Reading the interface between an antibody Fv and a GIY-YIG protein

The target is a GIY-YIG nuclease superfamily protein from Alphaproteobacteria, possibly a single domain of it: MRVDESRCTAAYIMASRRHGTLYTGSALDLIPRVGDHKQGVGSKFVAKYGVTKLVWFEQFMSEARDREYEIKHWNRDWKVELIERSNPDWNDLFPVLSGAELPRRRSGS

The starting antibody Fv has these variable domains: VH: EVQLVESGGGLVQPGGSLRLSCSASGFTLTKYFTHWVRQVPGKGLVWISFTSGREGYTAYADSVRGRFIISRDNAKNTLYLEMNNLRGEDTAVYYCARTGYDKHDWGQGTLVTVSS VL: DIQLTQSPDSLAVSLGERATINCKSSQSLVADGDDFSYLNWYQQRPGQPPRLLIHWGSTRFSGVPDRFSGSGFGTDFTLTITSLQAEDVAIYYCQQTYGAPYTFGQGTKLEIK

Co-folded model of the target and the binder:
């Protein structure tokens, strides 16, 4: 477990590229989870389709799993609108979130 | 200043209907999950329902599904619980609550009494 | 629905001593890829709404004194209160947030002996 690292509990969306393939997930610790996805060990779907950009996330104390369930069942247009509301250019949010490092970590696991 | 204020409780006959309100100030309801939780006086907490933030996804406890409707008026920043076909077992203090990252706030509750 | 069972139903503990409250879930509260459990602890003093003490099984909520701690993983959880104080007289609840409906345990009443 890293000293000084803060935990980010979230629902999130990954993308392969602008308007590409999308993956919806949730995690009690977002940074190591996205790191696993980027390294191809997080999800077979993500690894197979190269869905490695973190394009949206929202932090929760408790409801990340139910938010994931909600978003996962939306029409694609709704997911795109959600992303573009805060991230119109589909920037990878992970470098800013992680301090420009891609840690391979499952914090607390 | 964050506040949640429940209102609309009172005495109602079995089979009757009542609508509870929860007025929110100091934050915008659409940014958070908001919940109804009830407590029969002298008994434990029972989760009733939530609605998600802006998109309004809802879930209900089995005991109220089909009878209670959670909803929101975003212009008034107010959460509602419409309660239909009320039963004696619905007698409780009803709380609304907001949850989010590092946020956990409850109102003071409003009493609903279902009695002949 | 996930059932949560607390034990004991009530306990009396002397001022300054340790109180231990257990919560058992009918299923694991750990999602794939997570290192923590979707389990909250609440305090409810007489006449007040509940107050969050612990979330994610063991993480103390902001402003909660260090004498409150949560432990456990998966299905078995413990709330520990050390250096018990008079203001700790309350009913304590566990709650799962693994998924809706967000069920509570039945509560544990803590009294000063």
């Amino acid at each position: 477990m890293r000293v000084d690292e803060s935990r980010c509990t979230a629902a999130y969306i990954m993308a392969s590229r602008r308007h590409g393939t999308l993956y919806t997930g949730s995690a009690l610790d977002l940074i190591p989870r996205v790191g696993d996805h980027k390294q191809g060990v997080g999800s077979k779907f993500v690894a197979k389709y190269g869905v490695t950009k973190l394009v949206w996330f929202e932090q929760f104390m408790s409801e990340a799993r139910d938010r994931e369930y909600e978003i996962k069942h939306w029409n694609r247009d709704w997911k795109v609108e959600l992303i573009e509301r805060s991230n119109p250019d589909w920037n990878d949010l992970f470098p800013v979130l992680s301090g420009a490092e891609l840690p391979r970590r499952r914090s607390g696991s | 200043e964050v506040q949640l204020v429940e209102s609309g409780g009172g005495l109602v006959q079995p089979g009757g209907s009542l609508r509870l309100s929860c007025s929110a100030s100091g934050f915008t309801l659409t940014k958070y999950f908001t919940h109804w939780v009830r407590q029969v006086p002298g008994k434990g907490l029972v989760w009733i329902s939530f609605t998600s933030g802006r998109e309004g996804y809802t879930a209900y406890a089995d005991s109220v599904r089909g009878r209670f409707i959670i909803s929101r008026d975003n212009a008034k920043n107010t959460l509602y619980l419409e309660m239909n076909n009320l039963r004696g077992e619905d007698t409780a203090v009803y709380y609304c609550a907001r949850t989010g990252y590092d946020k956990h706030d409850w109102g003071q509750g409003t009493l609903v009494t279902v009695s002949s | 629905d996930i059932q949560l069972t607390q034990s004991p139903d009530s306990l009396a503990v002397s001022l300054g001593e340790r109180a231990t409250i257990n919560c058992k879930s009918s299923q694991s509260l750990v999602a794939d890829g997570d290192d923590f459990s979707y389990l909250n602890w609440y305090q409810q003093r007489p006449g007040q709404p509940p107050r969050l003490l612990i979330h994610w099984g063991s993480t103390r909520f902001s402003g909660v004194p260090d004498r409150f701690s949560g432990s456990g993983f998966g299905t078995d959880f413990t709330l520990t209160i050390t250096s018990l104080q008079a203001e700790d007289v309350a009913i304590y609840y566990c709650q799962q947030t693994y998924g809706a409906p967000y069920t509570f345990g039945q509560g544990t009443k803590l009294e000063i002996k």

HC and LC mark the antibody's heavy- and light-chain residues, numbered sequentially along each chain. All structures and binding outcomes here are predictions, with no experimental measurements behind them.

The site centres on the target's F60–E63 loop and the helix after it, which presents R65, D66, R67, Y69 and E70. The HC meets the loop and helix and reaches target W74 and R85. The LC shares this centre and extends to target R7, T9, L28 and R33. Each mutant is made from, and compared with, the working design, meaning the best so far.

Mutant 1. HC G56K, HC D102E and LC Y38R give what is expected to be a much weaker binder. The two HC positions originally only graze the target, while LC Y38, in CDR-L1, rests against target L28 and R65. An arginine there would trade a ring for a positive charge beside R65, a plausible source of repulsion. The mutant cannot be placed reliably on the target, so its new contacts are unknown.

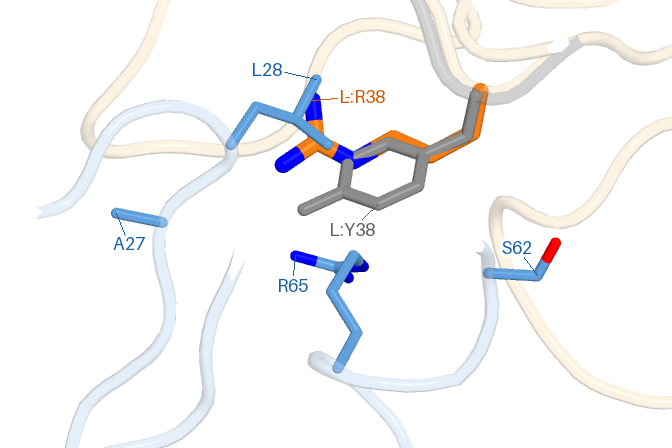
LC Y38R is laid onto the earlier pose near target L28 and R65, with the old side chain gray, the new one orange and target residues blue. Throughout, dashed lines are the polar contacts of just the one model drawn; the text goes by what most predictions agree on, which may be fewer bonds.

Mutant 2. With HC Y57F, HC Y101L and LC W56H, the design scores far below the working design. HC Y57 (CDR-H2) lies against target Y69 and E70, and HC Y101 (CDR-H3) against Q59 and F60. LC W56 (CDR-L2) covers target R7, T9, L28 and M61 and hydrogen-bonds to the M61 backbone. All three side chains shrink, which may cost contact surface, though the binding geometry is left uncertain.

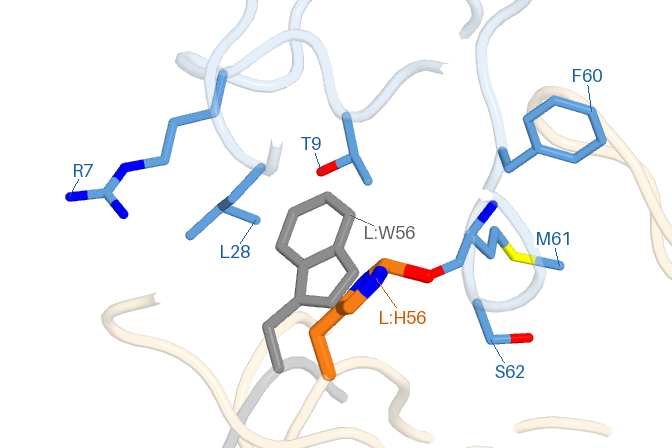
LC W56H is shown with target R7, T9, L28 and M61.

Mutant 3. HC S52I and HC Y101E are together expected to hurt badly. Isoleucine cannot make the hydrogen bond from HC S52, in CDR-H2, to target E70. Glutamate puts a charge where a ring met target Q59 and F60. Either could explain why no dependable complex emerges.

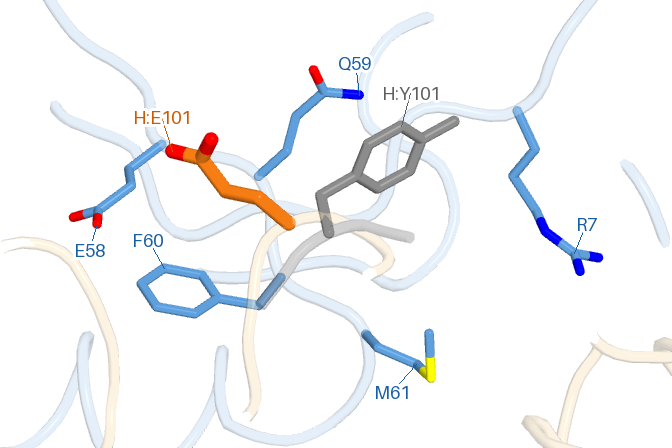
HC Y101E is laid onto the earlier pose beside target Q59 and F60.

Mutant 4. Combining HC S52Q, HC Y57F and LC G33Y is expected to make a far weaker binder. Glutamine can donate a hydrogen bond but may be too long to meet target E70 as serine does, and HC 57 loses its hydroxyl. LC G33 bonds to target R33 through its backbone, and tyrosine might crowd or reshape this part of CDR-L1. The model is too uncertain to separate these ideas.

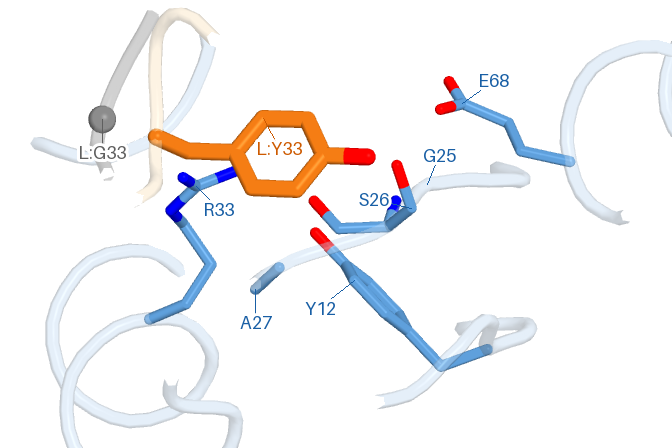
LC G33Y is laid onto the earlier pose near target A27 and R33.

Mutant 5. The pair HC Y57M and HC Y101I scores well below the working design, by a large margin. Both replacements offer nonpolar surface, but neither has tyrosine's flat ring or hydroxyl. No trustworthy placement results, suggesting that hydrophobicity alone is insufficient for at least one of the patches, target Y69/E70 or Q59/F60.

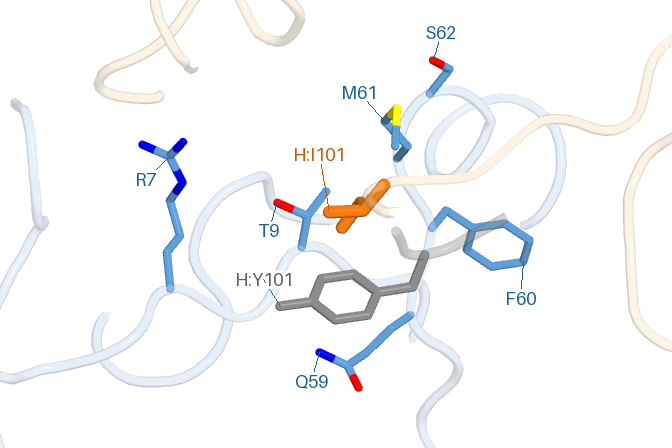
HC Y101I is laid onto the earlier pose with target Q59, F60 and M61.

Mutant 6. HC R54Y, LC D35E and LC W56F are expected to hurt. Removing HC R54 should relieve a like-charge approach to target R85, although it also touches that residue. LC D35 has no lasting contact to lose. Phenylalanine at LC 56 is smaller than tryptophan and lacks its ring NH, perhaps outweighing any relief, but the mutant's position on the target is unresolved.

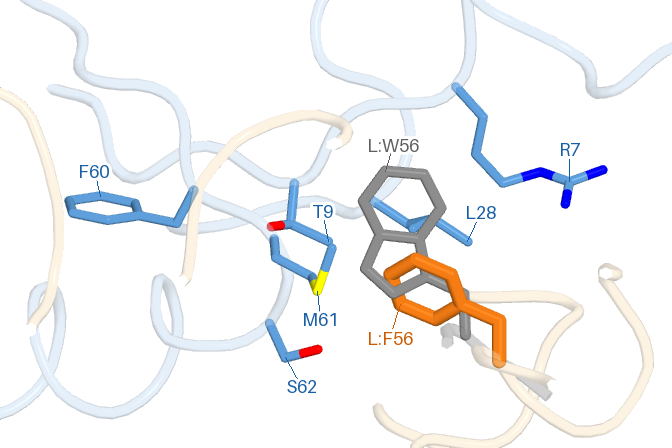
LC W56F is shown among target R7, T9, L28 and M61.

Mutant 7. LC D35P and LC Y38W give what is expected to be a stronger binder. In CDR-L1, the larger ring of LC W38 keeps target L28 and R65 and adds T9 and S62. LC P35 touches target D29, where the aspartate had no regular partner, while LC D34 loses contact with target A27. Broader coverage, a stiffer loop or less negative charge near D29 could each contribute. Both replacements enter the working design.

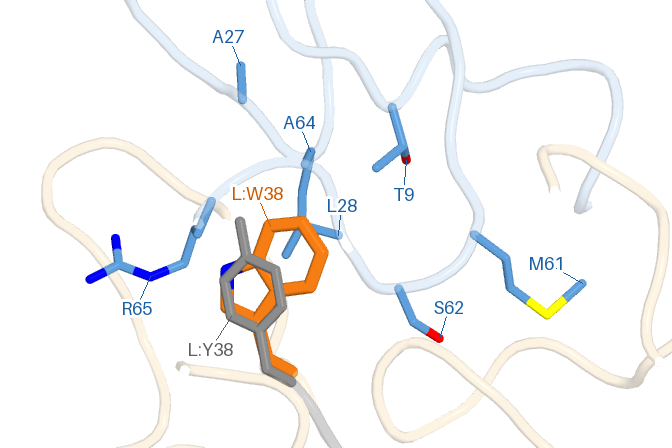
LC Y38W is shown with target T9, L28, S62 and R65.

Mutant 8. Introducing HC E55A and HC Y57H is expected to hurt severely. In CDR-H2, HC E55 forms salt bridges with target R67 and R85 and leans on W74. Alanine gives up that charge pairing, though it also removes a like charge near target E70. Histidine offers target Y69 a smaller ring. The lost bridges are a likely cost, but no credible arrangement is available to check.

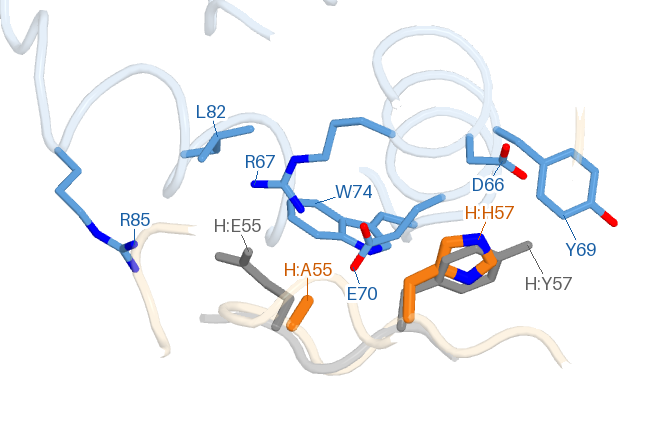
HC Y57H and HC E55A are shown with target R67, Y69, E70, W74 and R85.

Mutant 9. With LC S62I and LC G99T, the mutant scores below the working design. LC 62, in CDR-L2, stays essentially clear of the target, and LC 99, in CDR-L3, only brushes target D66 before and after. The contacts do not explain this result.

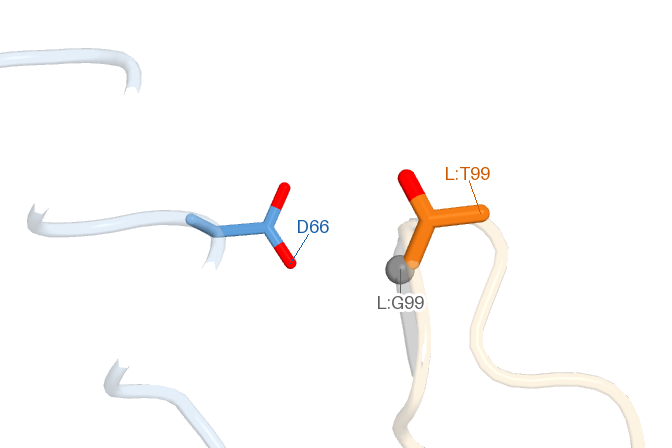
LC G99T is shown next to target D66.

Mutant 10. HC Y57H, HC G100S and LC W38Y are expected to yield a weaker binder. HC H57 still meets target Y69 and E70. In CDR-H3, HC G100 makes a backbone-to-backbone hydrogen bond with target M61, which the serine merely skims. Restoring LC Y38 surrenders target T9 and S62, while LC D34 regains A27. This fits a preference for glycine and tryptophan at these positions without isolating either.

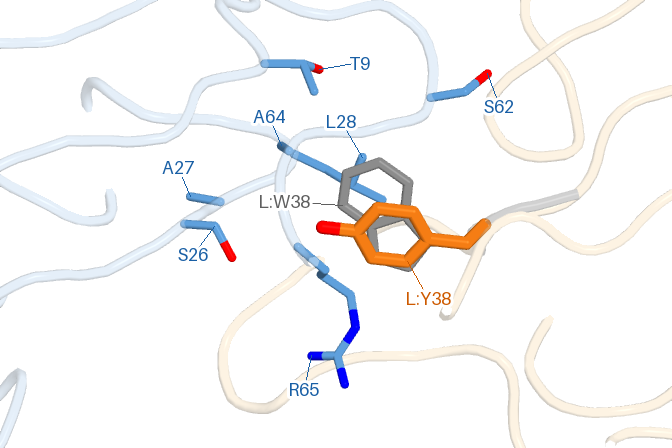
LC W38Y is shown with target T9, L28, S62 and R65.

Mutant 11. HC Y57D with LC Y98S scores far below the working design. Aspartate would bring negative charge beside target E70 and remove the ring against Y69. LC Y98, in CDR-L3, holds target R65 through side-chain contact and a backbone hydrogen bond. Serine could keep the bond but little of the surface. These remain inferences, as the complex is poorly defined.

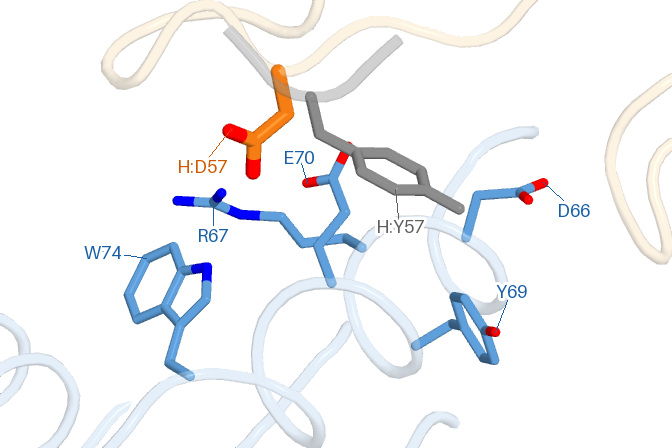
HC Y57D is shown near target D66, Y69 and E70.

Mutant 12. HC S52V and LC Y102R are expected to produce a much weaker binder. Valine has no hydroxyl for target E70. LC Y102, in CDR-L3, fits against target E63 and D66 and hydrogen-bonds to D66. Arginine looks attractive beside these acids, yet the pair yields no settled binding mode. Shape may matter more than charge here, or the serine's loss may dominate.

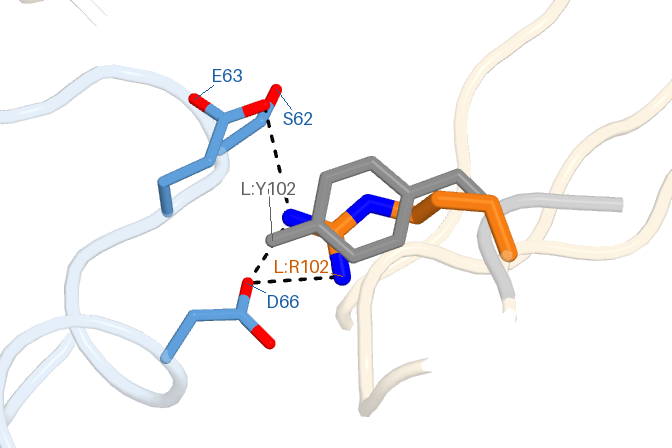
LC Y102R is shown with target S62, E63 and D66.

Mutant 13. Together, HC E55A and LC W38D are expected to hurt greatly. The first again removes the bridges to target R67 and R85. The second swaps the ring spanning target T9, L28, S62 and R65 for a short acid, which might attract R65 but would cover L28 poorly. New contacts cannot be assigned with confidence.

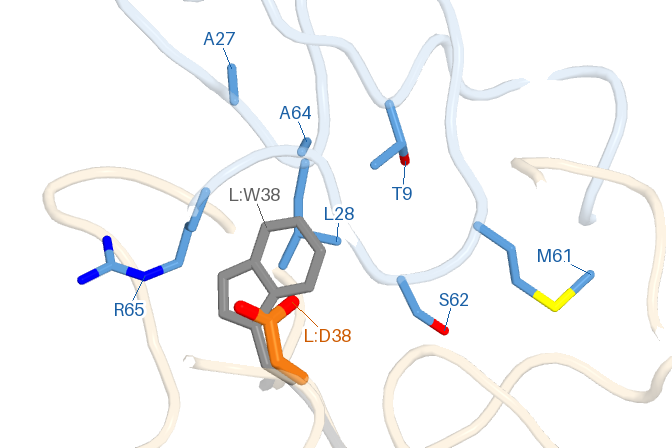
LC W38D is laid onto the earlier pose with target T9, L28, S62 and R65.

Mutant 14. HC Y101S, LC T97F and LC Y98N form a mutant that scores far below the working design. The rings facing target F60 and R65 give way to small polar groups, while a bulky ring replaces the CDR-L3 threonine touching target S62. Gaps and crowding are both possible, and the uncertain model cannot distinguish them.

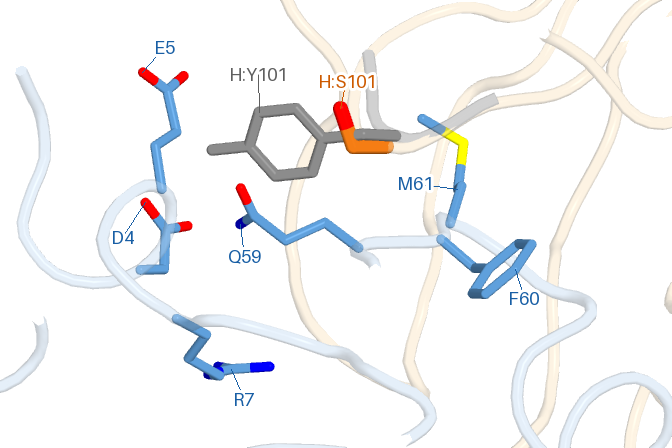
HC Y101S is shown with target Q59, F60 and M61.

Mutant 15. HC Y101G, LC W56Y and LC Y98A give what is expected to be a far weaker binder, with no reliable placement. Glycine and alanine strip away the rings at target F60 and R65. Tyrosine keeps LC 56 aromatic but may not reproduce tryptophan's fit around target M61. Its own cost is unknown beside two such drastic replacements.

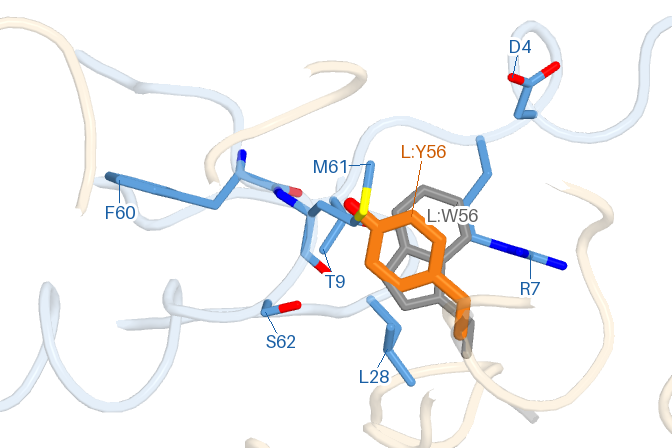
LC W56Y is laid onto the earlier pose with target R7, T9, L28 and M61.

Mutant 16. LC S62A and LC Y102F are expected to hurt. LC 62 again has no persistent target contact. LC F102 still sits against target E63 and D66 but loses the hydrogen bond to D66, and the bond from LC N40 to target S62 also disappears. With the ring's contacts preserved, the missing hydroxyl is a reasonable suspect.

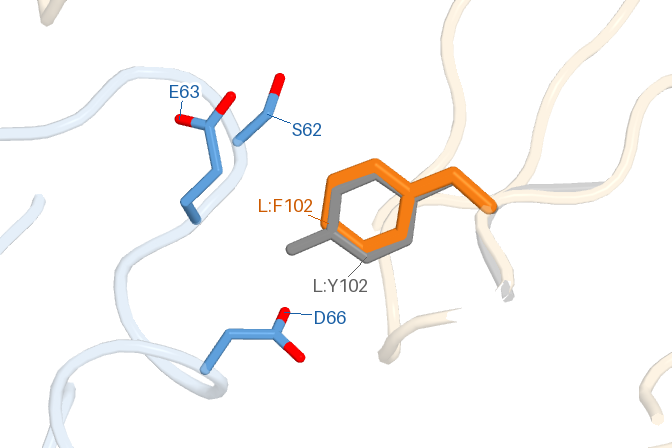
LC Y102F is shown with target S62, E63 and D66.

Mutant 17. With HC T99H, LC H55V and LC R60A, the mutant scores above the working design. HC H99, in CDR-H3, keeps the hydrogen bond to target E63 and adds close side-chain contact. Framework LC V55 only grazes target V3 and M61, whereas histidine rested on M61. In CDR-L2, LC A60 pairs backbones with target M1 and V3 and touches R2, where arginine had no stable partner. HC Y101 and D102 gain target V3, and Y101 also bonds to the R7 backbone. Smaller LC side chains and one less positive charge may admit the target's N-terminus, though no replacement is tested alone. All three are kept.

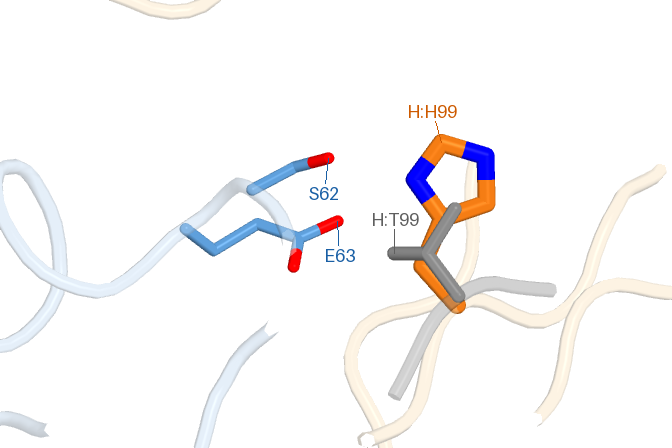
HC T99H is shown beside target S62 and E63.

Mutant 17 is the best overall and is expected to be a much stronger binder than the start, with a confidently modelled interface. It carries HC T99H and LC D35P, Y38W, H55V and R60A: VH: EVQLVESGGGLVQPGGSLRLSCSASGFTLTKYFTHWVRQVPGKGLVWISFTSGREGYTAYADSVRGRFIISRDNAKNTLYLEMNNLRGEDTAVYYCARHGYDKHDWGQGTLVTVSS VL: DIQLTQSPDSLAVSLGERATINCKSSQSLVADGDPFSWLNWYQQRPGQPPRLLIVWGSTAFSGVPDRFSGSGFGTDFTLTITSLQAEDVAIYYCQQTYGAPYTFGQGTKLEIK

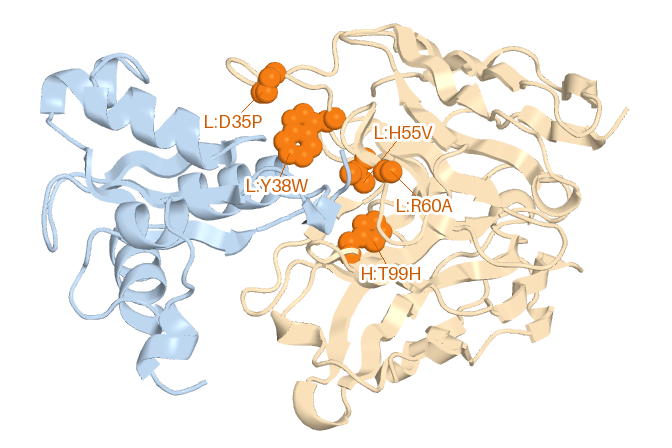
The whole final complex shows the target in pale blue, the binder in pale orange and the side chains that differ from the start as orange spheres.

The predictions favor aromatic coverage of this target: LC W38 and W56 around target T9, L28, M61 and S62, HC Y101 at Q59 and F60, HC Y57 at Y69, and LC Y98 at R65. They also favor well-placed polar partners for its charges: HC H35 and H99 for target E63, LC Y102 for D66, HC S52 for E70, HC E55 for R67 and R85, and LC D34 for R33. Glycine at HC 100, proline at LC 35 and small side chains at LC 55 and 60 appear to suit the fit, with the target's N-terminus engaging CDR-L2 and target R2 forming a salt bridge to framework LC D66.

They disfavor shrinking the rings or swapping them for charges, removing the hydroxyls and the acid that meet the target's charged residues, and adding bulk at LC G33 or T97. Since every mutant combines replacements, these preferences are better supported as a pattern than at any single position.